The starting design is a 69-residue minibinder that lays an N-terminal loop and two helices against its target, a DUF4178 domain-containing protein from Jannaschia.

Target sequence: MAADLRSCPNCGGALPRLLAHARMVDCEFCGSSIVVDDQVVAKAGEAGEMLDAPELIGLGRAVQLGDFGIFTATGHVRYDYGRGHWDEYHGSFLTGDLVWVSVDEGDVAMQTPLPKSEWPHARDAFRLGGEVTVRNINWRVSEVENATCVAFRGQLPEPVAVGDVHMYANLSAPGGLILSGERWDGGMAWFAGQWIDPFEVRPA

Starting design: GLGNRTFAETRQVVLARIQKSLDELADPEISDEDRAFYSFELIYFRYLLAENDKAHAADNRRTGRGPRQ

The predicted pose of the binder on its target:
């Protein structure tokens, strides 16, 4: 059980009530990046600068995601990939199910982690035009880039560090499906899901 | 990201989304809820258009600055 009331280890300000899955949180008072490990909170850096802009999805604001349900983001991370930036949101449906929602140039994708037993054998998965089979579907690699974490806000289910770089691959298949892989020194993760029409992301 | 599109392709997608928002707002029978929604979507996609054009212009300056090599 995560501790309910904690103070920022940098400035002493009150942290929000930590979610059970929280591994990172920002301090709203000093902008520190705080790692949550078991019942310990420690400063890990700065949460970064996040410029104000119109947002299709915002922290704490419920939206209807197509026919999937009502989603509320509790964590937000922004990545830069050289030609632009995009946003990833972590949160839950009213059912309690956890999901990642990506917003890139107005395109919206909803994804969940693949179990490790389903991960592709990634020999060609991080090469543009590469092909893999996952869940009995053939996928083609449509994008491979490096992403730099620019900033985060709220609570995230995994550690992030502003300035960290990871390689990612996006793979496509017919029917509006998306598969994504991330690779960094010491780790890898895979996510599967689907595209959502941005006009289907509505106030709840 | 999700961006395997060129700046020009992104511009076309965003312009189409702006036009859809304008078409919905032009409906004289639009509900108050839909008016608020498409008004925000219009603001959002116009912001994306401006950001894409700035990024495109910056990329062109990078490629067109020095003497031809």
């Amino acid at each position: 059980m995560a501790a309910d009331l904690r103070s920022c280890p940098n400035c002493g300000g009150a942290l929000p009530r930590l979610l059970a899955h929280a591994r990172m949180v920002d301090c709203e008072f000093c902008g520190s990046s705080i790692v949550v490990d078991d019942q310990v909170v420690a400063k890990a850096g700065e949460a970064g600068e996040m410029l104000d802009a119109p947002e299709l999805i915002g922290l704490g604001r419920a939206v209807q995601l197509g026919d999937f349900g009502i989603f509320t983001a509790t964590g937000h991370v922004r990545y830069d990939y050289g030609r632009g930036h995009w946003d990833e949101y972590h949160g839950s449906f009213l059912t309690g199910d956890l999901v990642w929602v990506s917003v890139d140039e107005g395109d919206v994708a909803m994804q969940t982690p693949l179990p490790k037993s389903e991960w592709p054998h990634a020999r060609d998965a991080f090469r543009l035009g590469g092909e893999v089979t996952v869940r009995n579907i053939n996928w083609r690699v449509s994008e491979v880039e490096n992403a730099t974490c620019v900033a985060f806000r709220g609570q995230l289910p995994e550690p992030v560090a502003v300035g960290d770089v990871h390689m990612y691959a996006n793979l496509s298949a017919p029917g509006g499906l998306i598969l994504s892989g991330e690779r960094w020194d010491g780790g890898m993760a895979w996510f599967a899901g689907q595209w959502i029409d941005p006009f289907e992301v509505r106030p709840a | 990201g999700l961006g395997n599109r060129t700046f020009a392709e992104t511009r076309q997608v965003v312009l189409a989304r702006i036009q859809k928002s304008l078409d919905e707002l032009a409906d004289p029978e639009i509900s108050d809820e839909d008016r608020a929604f498409y008004s925000f979507e219009l603001i959002y996609f116009r912001y994306l258009l401006a950001e894409n054009d700035k990024a495109h212009a910056a990329d062109n300056r990078r490629t067109g600055r020095g003497p031809r090599q």

The binder's loop uses its backbone to hydrogen-bond with the target's strands at Asp104, Glu143, Tyr168 and Asn170. Binder Arg5 in that loop and Arg17 in helix 1 form salt bridges with target Asp107. Helix 2 spreads aromatic side chains over the target's loops at Ala53 to Leu56 and Pro198 to Phe199.

None of these binders has been made or assayed, so every structure and binding effect is a prediction. Each mutant is built on and compared with the reference, the best design so far, which is at first the starting design.

## Mutant 1: D34W

Problem: What follows from the replacement D34W, early in helix 2?

Solution: It is predicted to impair binding severely, and the reference stands. Binder Asp34 forms a salt bridge with target Arg202, whereas the mutant cannot be reliably placed on the target. Tryptophan removes the negative charge and adds bulk, and either could be responsible.

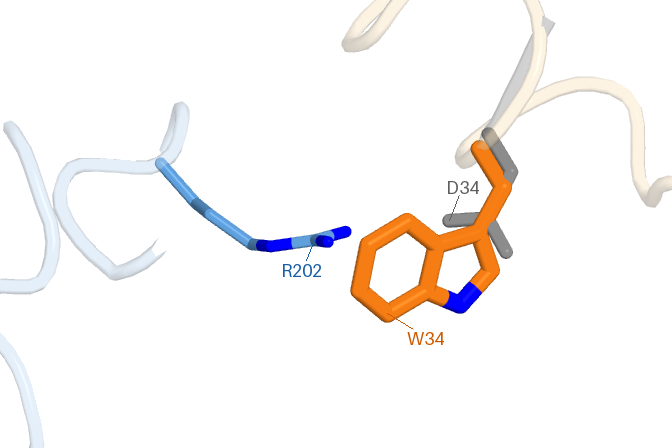
D34W near target Arg202, overlaid on the reference pose, with the old side chain gray, the new one orange and target residues blue. In every panel, a dashed line is a polar contact in that particular model; only those that persist from model to model count as bonds in the text.

## Mutant 2: R5K and F37K

Problem: How does the binder fare with R5K in the loop and F37K in helix 2?

Solution: The predicted effect is strongly negative, and neither is kept. In the reference, Arg5 pairs with target Asp107, and Phe37 rests against target Phe199, Arg202 and Pro203. The mutant has no dependable pose. Lysine offers neither arginine's forked hydrogen-bonding group nor a flat ring, but the two costs cannot be separated.

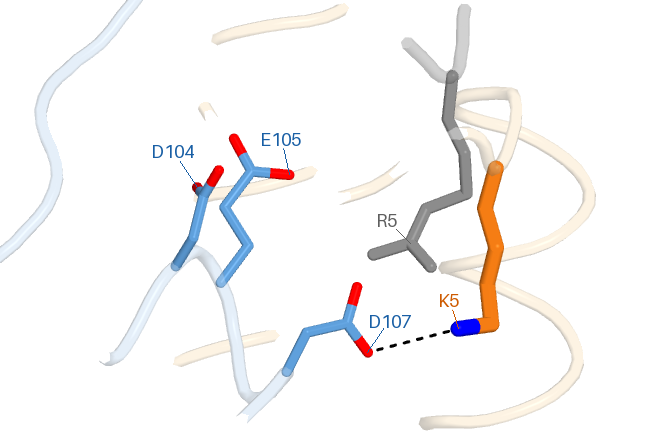
R5K beside target Asp104, Glu105 and Asp107.

## Mutant 3: S21Q and F40R

Problem: What do S21Q in helix 1 and F40R in helix 2 do together?

Solution: They are predicted to impair binding and are set aside. Binder Ser21 grazes target Phe199, while Gln21 finds no lasting partner. Phe40 lies against target Glu55 and Leu56, but Arg40 sits by target Arg61, another positive charge. The binder shifts, gaining some contacts but losing others, including the Asp34 salt bridge to target Arg202. Repulsion may contribute, though neither replacement is tried alone.

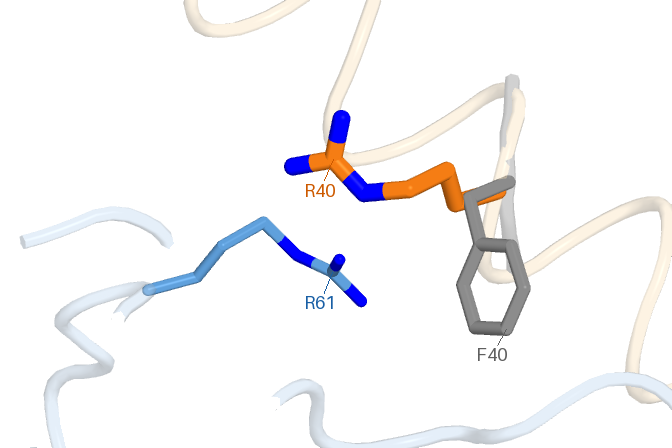
F40R near target Arg61, with the old binder overlaid on the new pose.

## Mutant 4: G1W

Problem: What happens with G1W, at the very start of the chain?

Solution: Binding is predicted to be greatly impaired, so glycine stays. The backbone of binder Gly1 hydrogen-bonds to target Tyr168 and Asn170; with Trp1, no trustworthy complex emerges. A large, rigid ring may be hard to fit where the backbone approaches so closely.

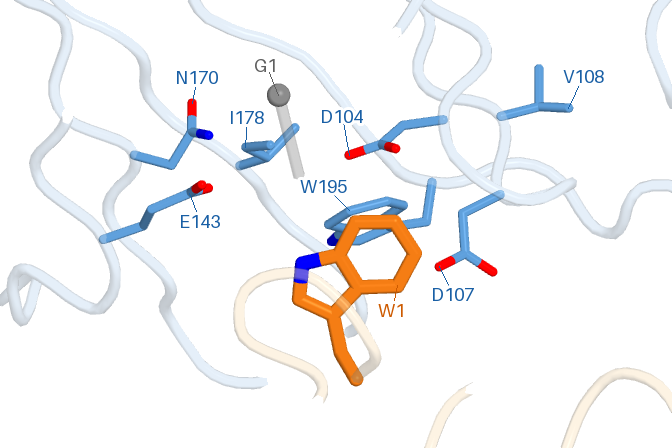
G1W on the reference pose, among target residues including Asp104, Glu143, Asn170 and Trp195.

## Mutant 5: Y44H and N52S

Problem: Suppose helix 2 takes both Y44H and N52S. What is the result?

Solution: The predicted effect is large and negative, and both are dropped. Binder Tyr44 nestles against target Pro54, Leu56 and Gly106, while Asn52 has no regular contact. The mutant's placement is uncertain. A smaller, more polar ring on this nonpolar patch is the likelier cause, although the pair cannot establish that.

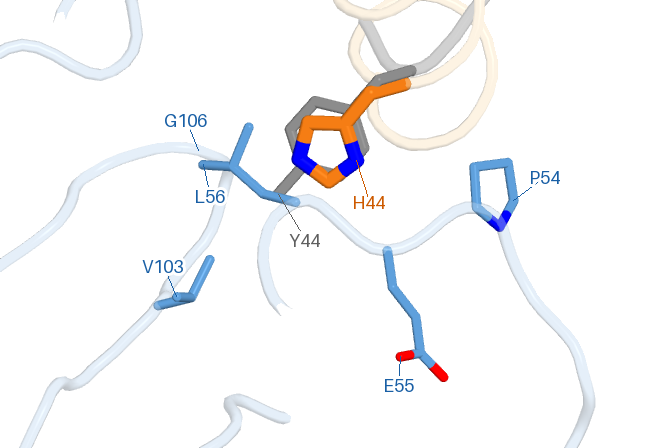
Y44H on the reference pose, with target Pro54, Glu55, Leu56, Val103 and Gly106.

## Mutant 6: Y44I

Problem: And what of Y44I alone, a nonpolar replacement at the same position?

Solution: This too is predicted to impair binding sharply, and Tyr44 remains. Its packing against target Pro54, Leu56 and Gly106 gives way to an unsettled pose. Hydrophobicity alone seems insufficient: short, branched isoleucine probably cannot cover the surface that tyrosine spans.

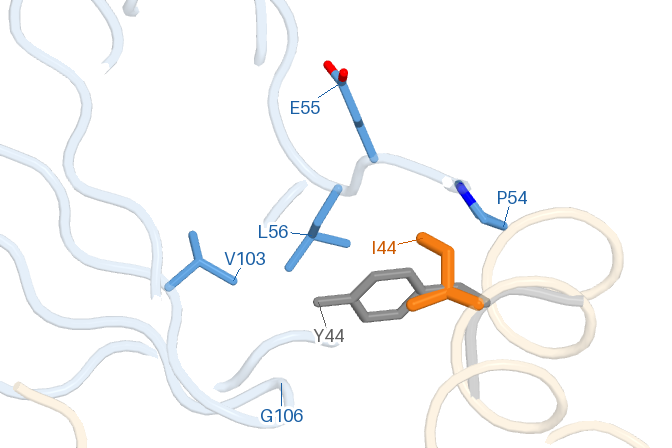
Y44I on the reference pose, with target Pro54, Glu55, Leu56, Val103 and Gly106.

## Mutant 7: F7E

Problem: Where does F7E, near the start of helix 1, leave the design?

Solution: Far behind the reference, with a strongly negative predicted effect. Binder Phe7 only brushes target Arg83, and Glu7 makes no persistent contact, so the contacts do not explain the loss. One possibility is that added negative charge suits this largely acidic site poorly.

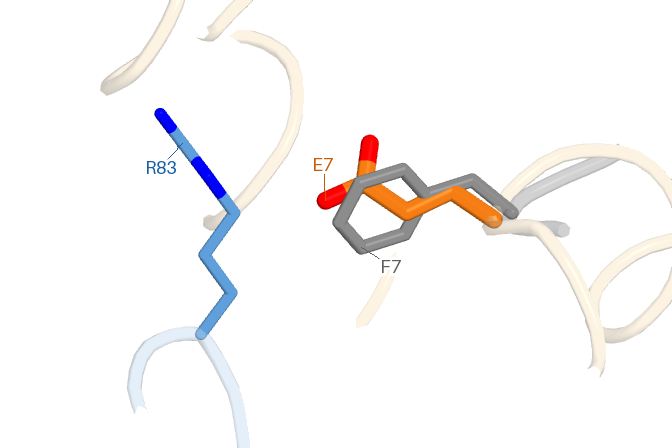
F7E beside target Arg83.

## Mutant 8: G1M

Problem: How does the tip of the loop respond to G1M?

Solution: Predicted binding is essentially unchanged, and so the reference keeps Gly1. Met1 retains the backbone hydrogen bond to target Asn170, lacks the one to Tyr168 and leans on Asp104. The trade appears even, perhaps because flexible methionine can adapt where tryptophan cannot.

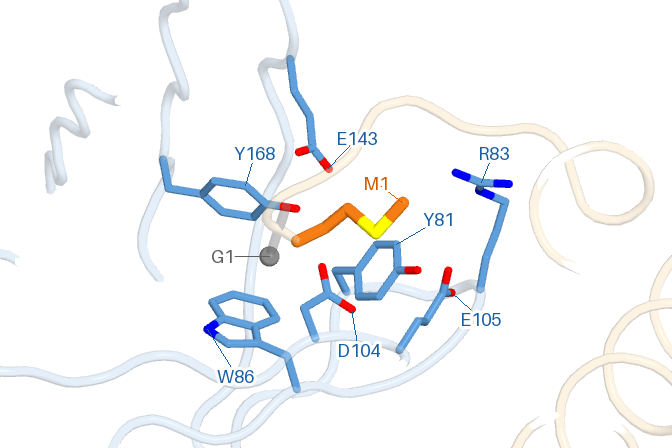
G1M among target residues including Tyr81, Asp104, Glu143 and Tyr168.

## Mutant 9: Y47A

Problem: What is the effect of Y47A, further along helix 2?

Solution: The replacement is predicted to impair binding heavily and is rejected. Binder Tyr47 covers target Ala53 and Pro54, and without it the binder finds no convincing position. Alanine suits a helix, but its methyl group presumably leaves this nonpolar surface exposed.

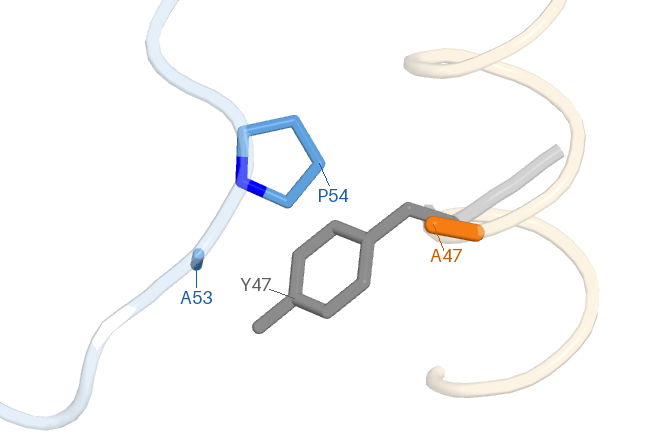
Y47A on the reference pose, with target Ala53 and Pro54.

## Mutant 10: F37H

Problem: F37H exchanges one ring for another in helix 2. What follows?

Solution: The predicted effect is about neutral, and Phe37 stays. Where phenylalanine contacts target Phe199, Arg202 and Pro203, histidine still lies against Arg202 and hydrogen-bonds to the Phe199 backbone. Binder Arg17 also gains a bond to the backbone of target Gly106. These polar contacts may offset the reduced packing.

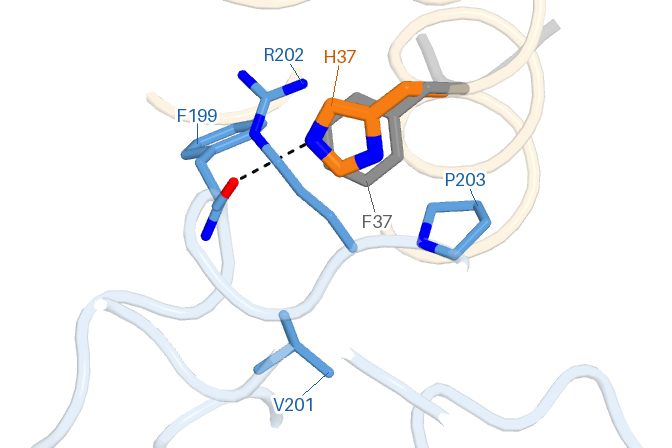
F37H with target Phe199, Val201, Arg202 and Pro203.

## Mutant 11: N4T and R17M

Problem: What comes of combining N4T in the loop with R17M in helix 1?

Solution: The pair is predicted to impair binding greatly and is not retained. Binder Asn4 only skims target Ser142 and Glu143, but Arg17 forms a salt bridge with target Asp107 and lies along Pro198 and Phe199. The mutant yields no reliable arrangement. Losing the charge is a plausible cause, though Thr4 may share responsibility.

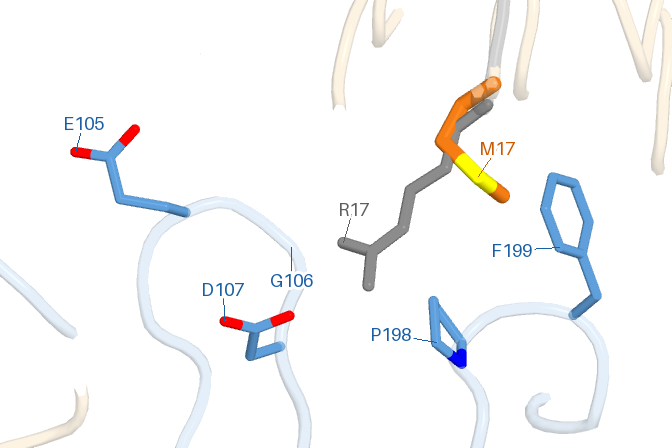
R17M on the reference pose, near target residues including Asp107, Pro198 and Phe199.

## Mutant 12: L2Y

Problem: How does L2Y, in the loop, compare with the reference?

Solution: Its predicted effect is strongly negative, so leucine remains. Binder Leu2 fits against target Asp104 and Trp195, with its backbone bonded to Asp104. With Tyr2, the binding mode is unresolved. The longer, stiffer side chain may push the loop away from the strands.

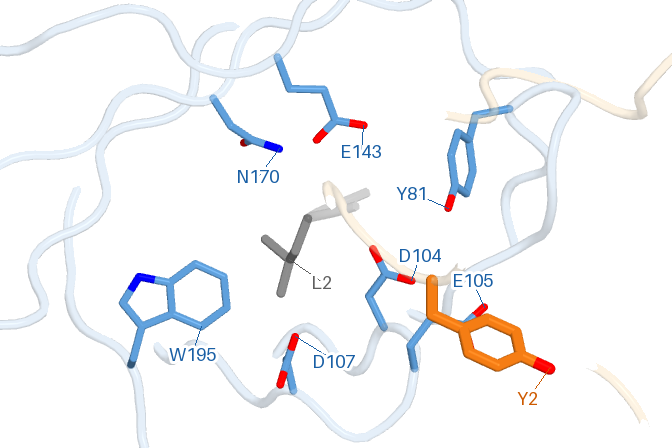
L2Y on the reference pose, among target residues including Asp104, Asp107 and Trp195.

## Mutant 13: G3I

Problem: One residue along, what does G3I do?

Solution: It is predicted to improve binding, and this mutant becomes the reference. Binder Gly3 makes backbone hydrogen bonds to target Asp104 and Glu143; Ile3 instead presses against target Asp107 and Trp195. Covering the tryptophan ring with a nonpolar side chain probably helps, and a branched residue may also make the loop less floppy.

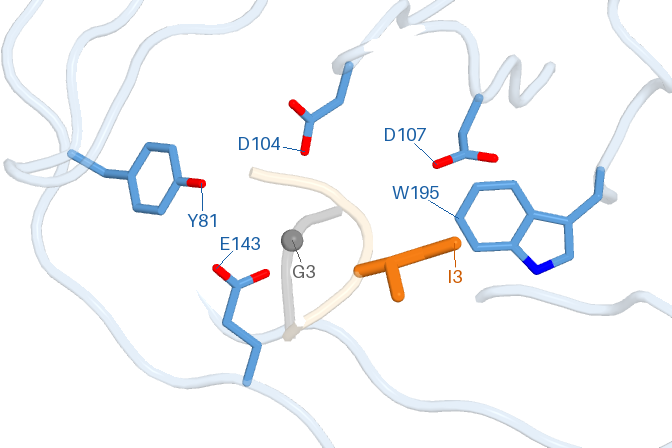
G3I with target Tyr81, Asp104, Asp107, Glu143 and Trp195.

## Mutant 14: G1Y

Problem: With Ile3 in place, what is the outcome of G1Y?

Solution: The predicted effect is negative, and Gly1 stays. In this reference its backbone bonds to target Glu143, Tyr168 and Asn170. Tyr1 keeps those bonds, adds others to target Arg83 and Asp104, and touches Tyr81 and Asp104. The richer contacts do not explain the result; fitting a rigid ring here may carry a cost in strain.

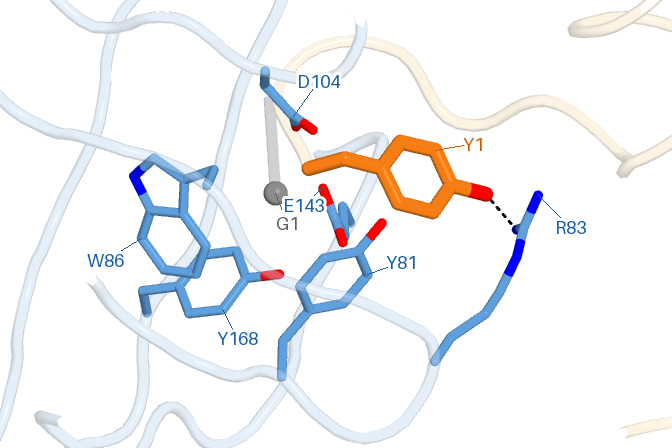
G1Y among target residues including Tyr81, Arg83 and Asp104.

## Mutant 15: F40Y

Problem: F40Y adds a hydroxyl to a ring in helix 2. How does it fare?

Solution: Predicted binding holds level, and the reference keeps Phe40. That ring meets target Pro54 and Glu55, while Tyr40 rests on Glu55 and hydrogen-bonds to its backbone. The new bond may merely repay the lost proline contact and the cost of taking a hydroxyl out of water.

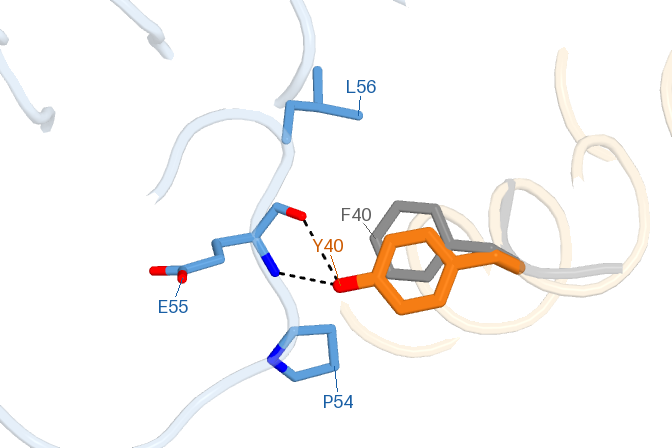
F40Y with target Pro54, Glu55 and Leu56.

## Mutant 16: F7R and V14H

Problem: What happens when helix 1 takes both F7R and V14H?

Solution: The predicted effect is positive, and both join Ile3 in the new reference. Arg7 hydrogen-bonds to the backbone of target Arg83, a residue Phe7 scarcely reaches. Val14 has no stable partner, whereas His14 touches and hydrogen-bonds to target Glu105. Meanwhile binder Thr10 loses its bond to that glutamate, and Phe40 gains contact with target Leu56. Both new side chains are hydrogen-bond donors, which plausibly suits this oxygen-rich surface, but neither can be credited alone.

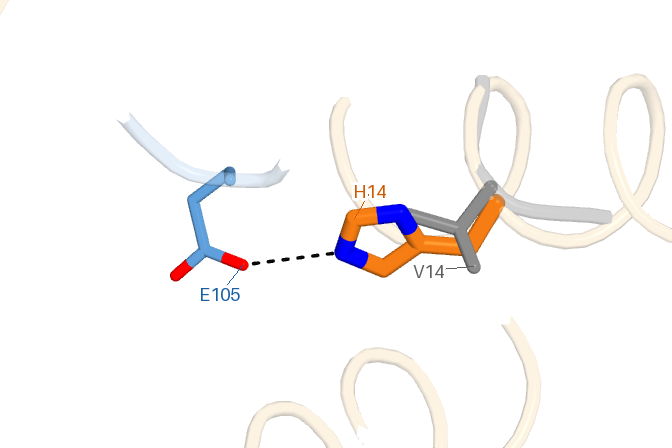
V14H beside target Glu105.

## Mutant 17: I43T

Problem: What should we expect from I43T, midway along helix 2?

Solution: Little or no change in binding is predicted, and the reference stands. Binder Ile43 has only a glancing contact with target Pro54, and Thr43 has none that lasts. The position seems to lie at the margin of the interface.

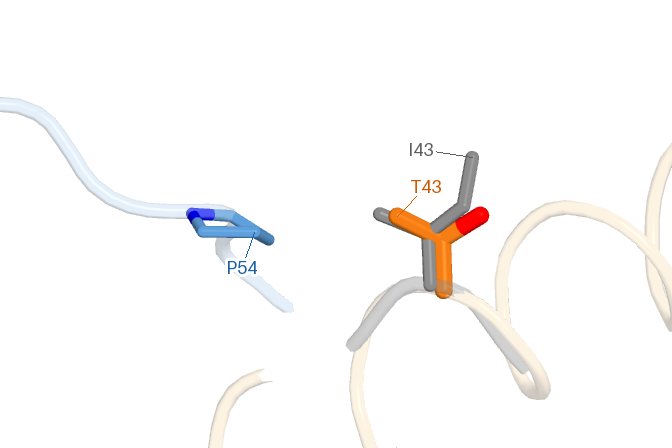
I43T beside target Pro54.

## Mutant 18: E41M

Problem: How does E41M, also in helix 2, affect the design?

Solution: The replacement is predicted to improve binding and enters the reference. Binder Glu41 lies against target Phe199, while Met41 reaches Leu56 and Pro198 as well. A carboxylate is costly to bury among nonpolar groups, so flexible, uncharged methionine probably fills the space between these target loops more comfortably.

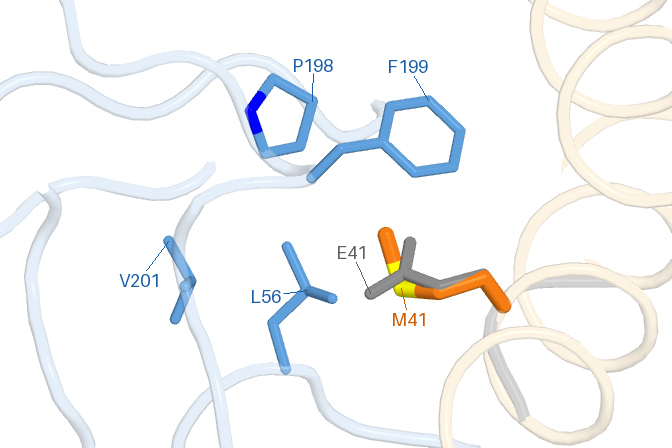
E41M with target Leu56, Pro198, Phe199 and Val201.

## What this target wants

The best design of the series carries G3I, F7R, V14H and E41M. Together they are predicted to improve binding greatly over the start, and the interface is modelled with confidence.

Final design: GLINRTRAETRQVHLARIQKSLDELADPEISDEDRAFYSFMLIYFRYLLAENDKAHAADNRRTGRGPRQ

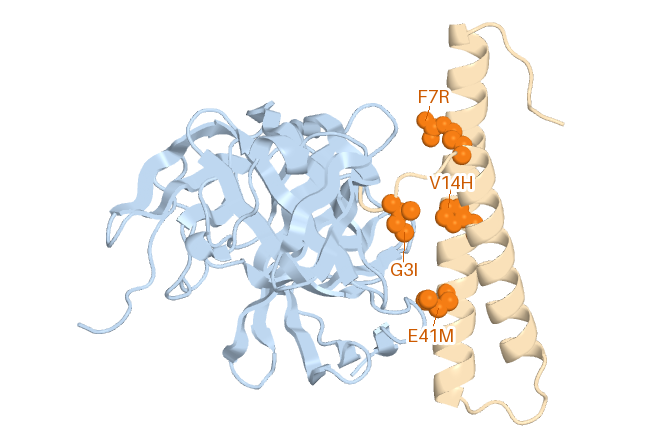
The final complex, with the target pale blue, the binder pale orange and side chains that differ from the start as orange spheres.

In the binder's loop, the predictions favor Gly1 bonding through its backbone, followed by aliphatic Leu2 and Ile3 against target Trp195. Methionine is tolerated at position 1, but the aromatic residues tried at positions 1 and 2 are disfavored.

Around the target's acidic stretch, they favor positive charges and hydrogen-bond donors: binder Arg5 and Arg17 at target Asp107, His14 at Glu105, and Arg7 at the nearby Arg83 backbone. The support for each comes from paired replacements. Glutamate at position 7 is best avoided.

On helix 2, they favor Tyr44 and Tyr47 around target Pro54, nonpolar Met41 between target Leu56 and Phe199, and acidic Asp34 opposite target Arg202. Binder positions 37 and 40 accept similar rings, and position 43 accepts threonine. The predictions argue against shrinking either tyrosine, against tryptophan at 34 and, less certainly, against trading the rings at 37 and 40 for positive charges.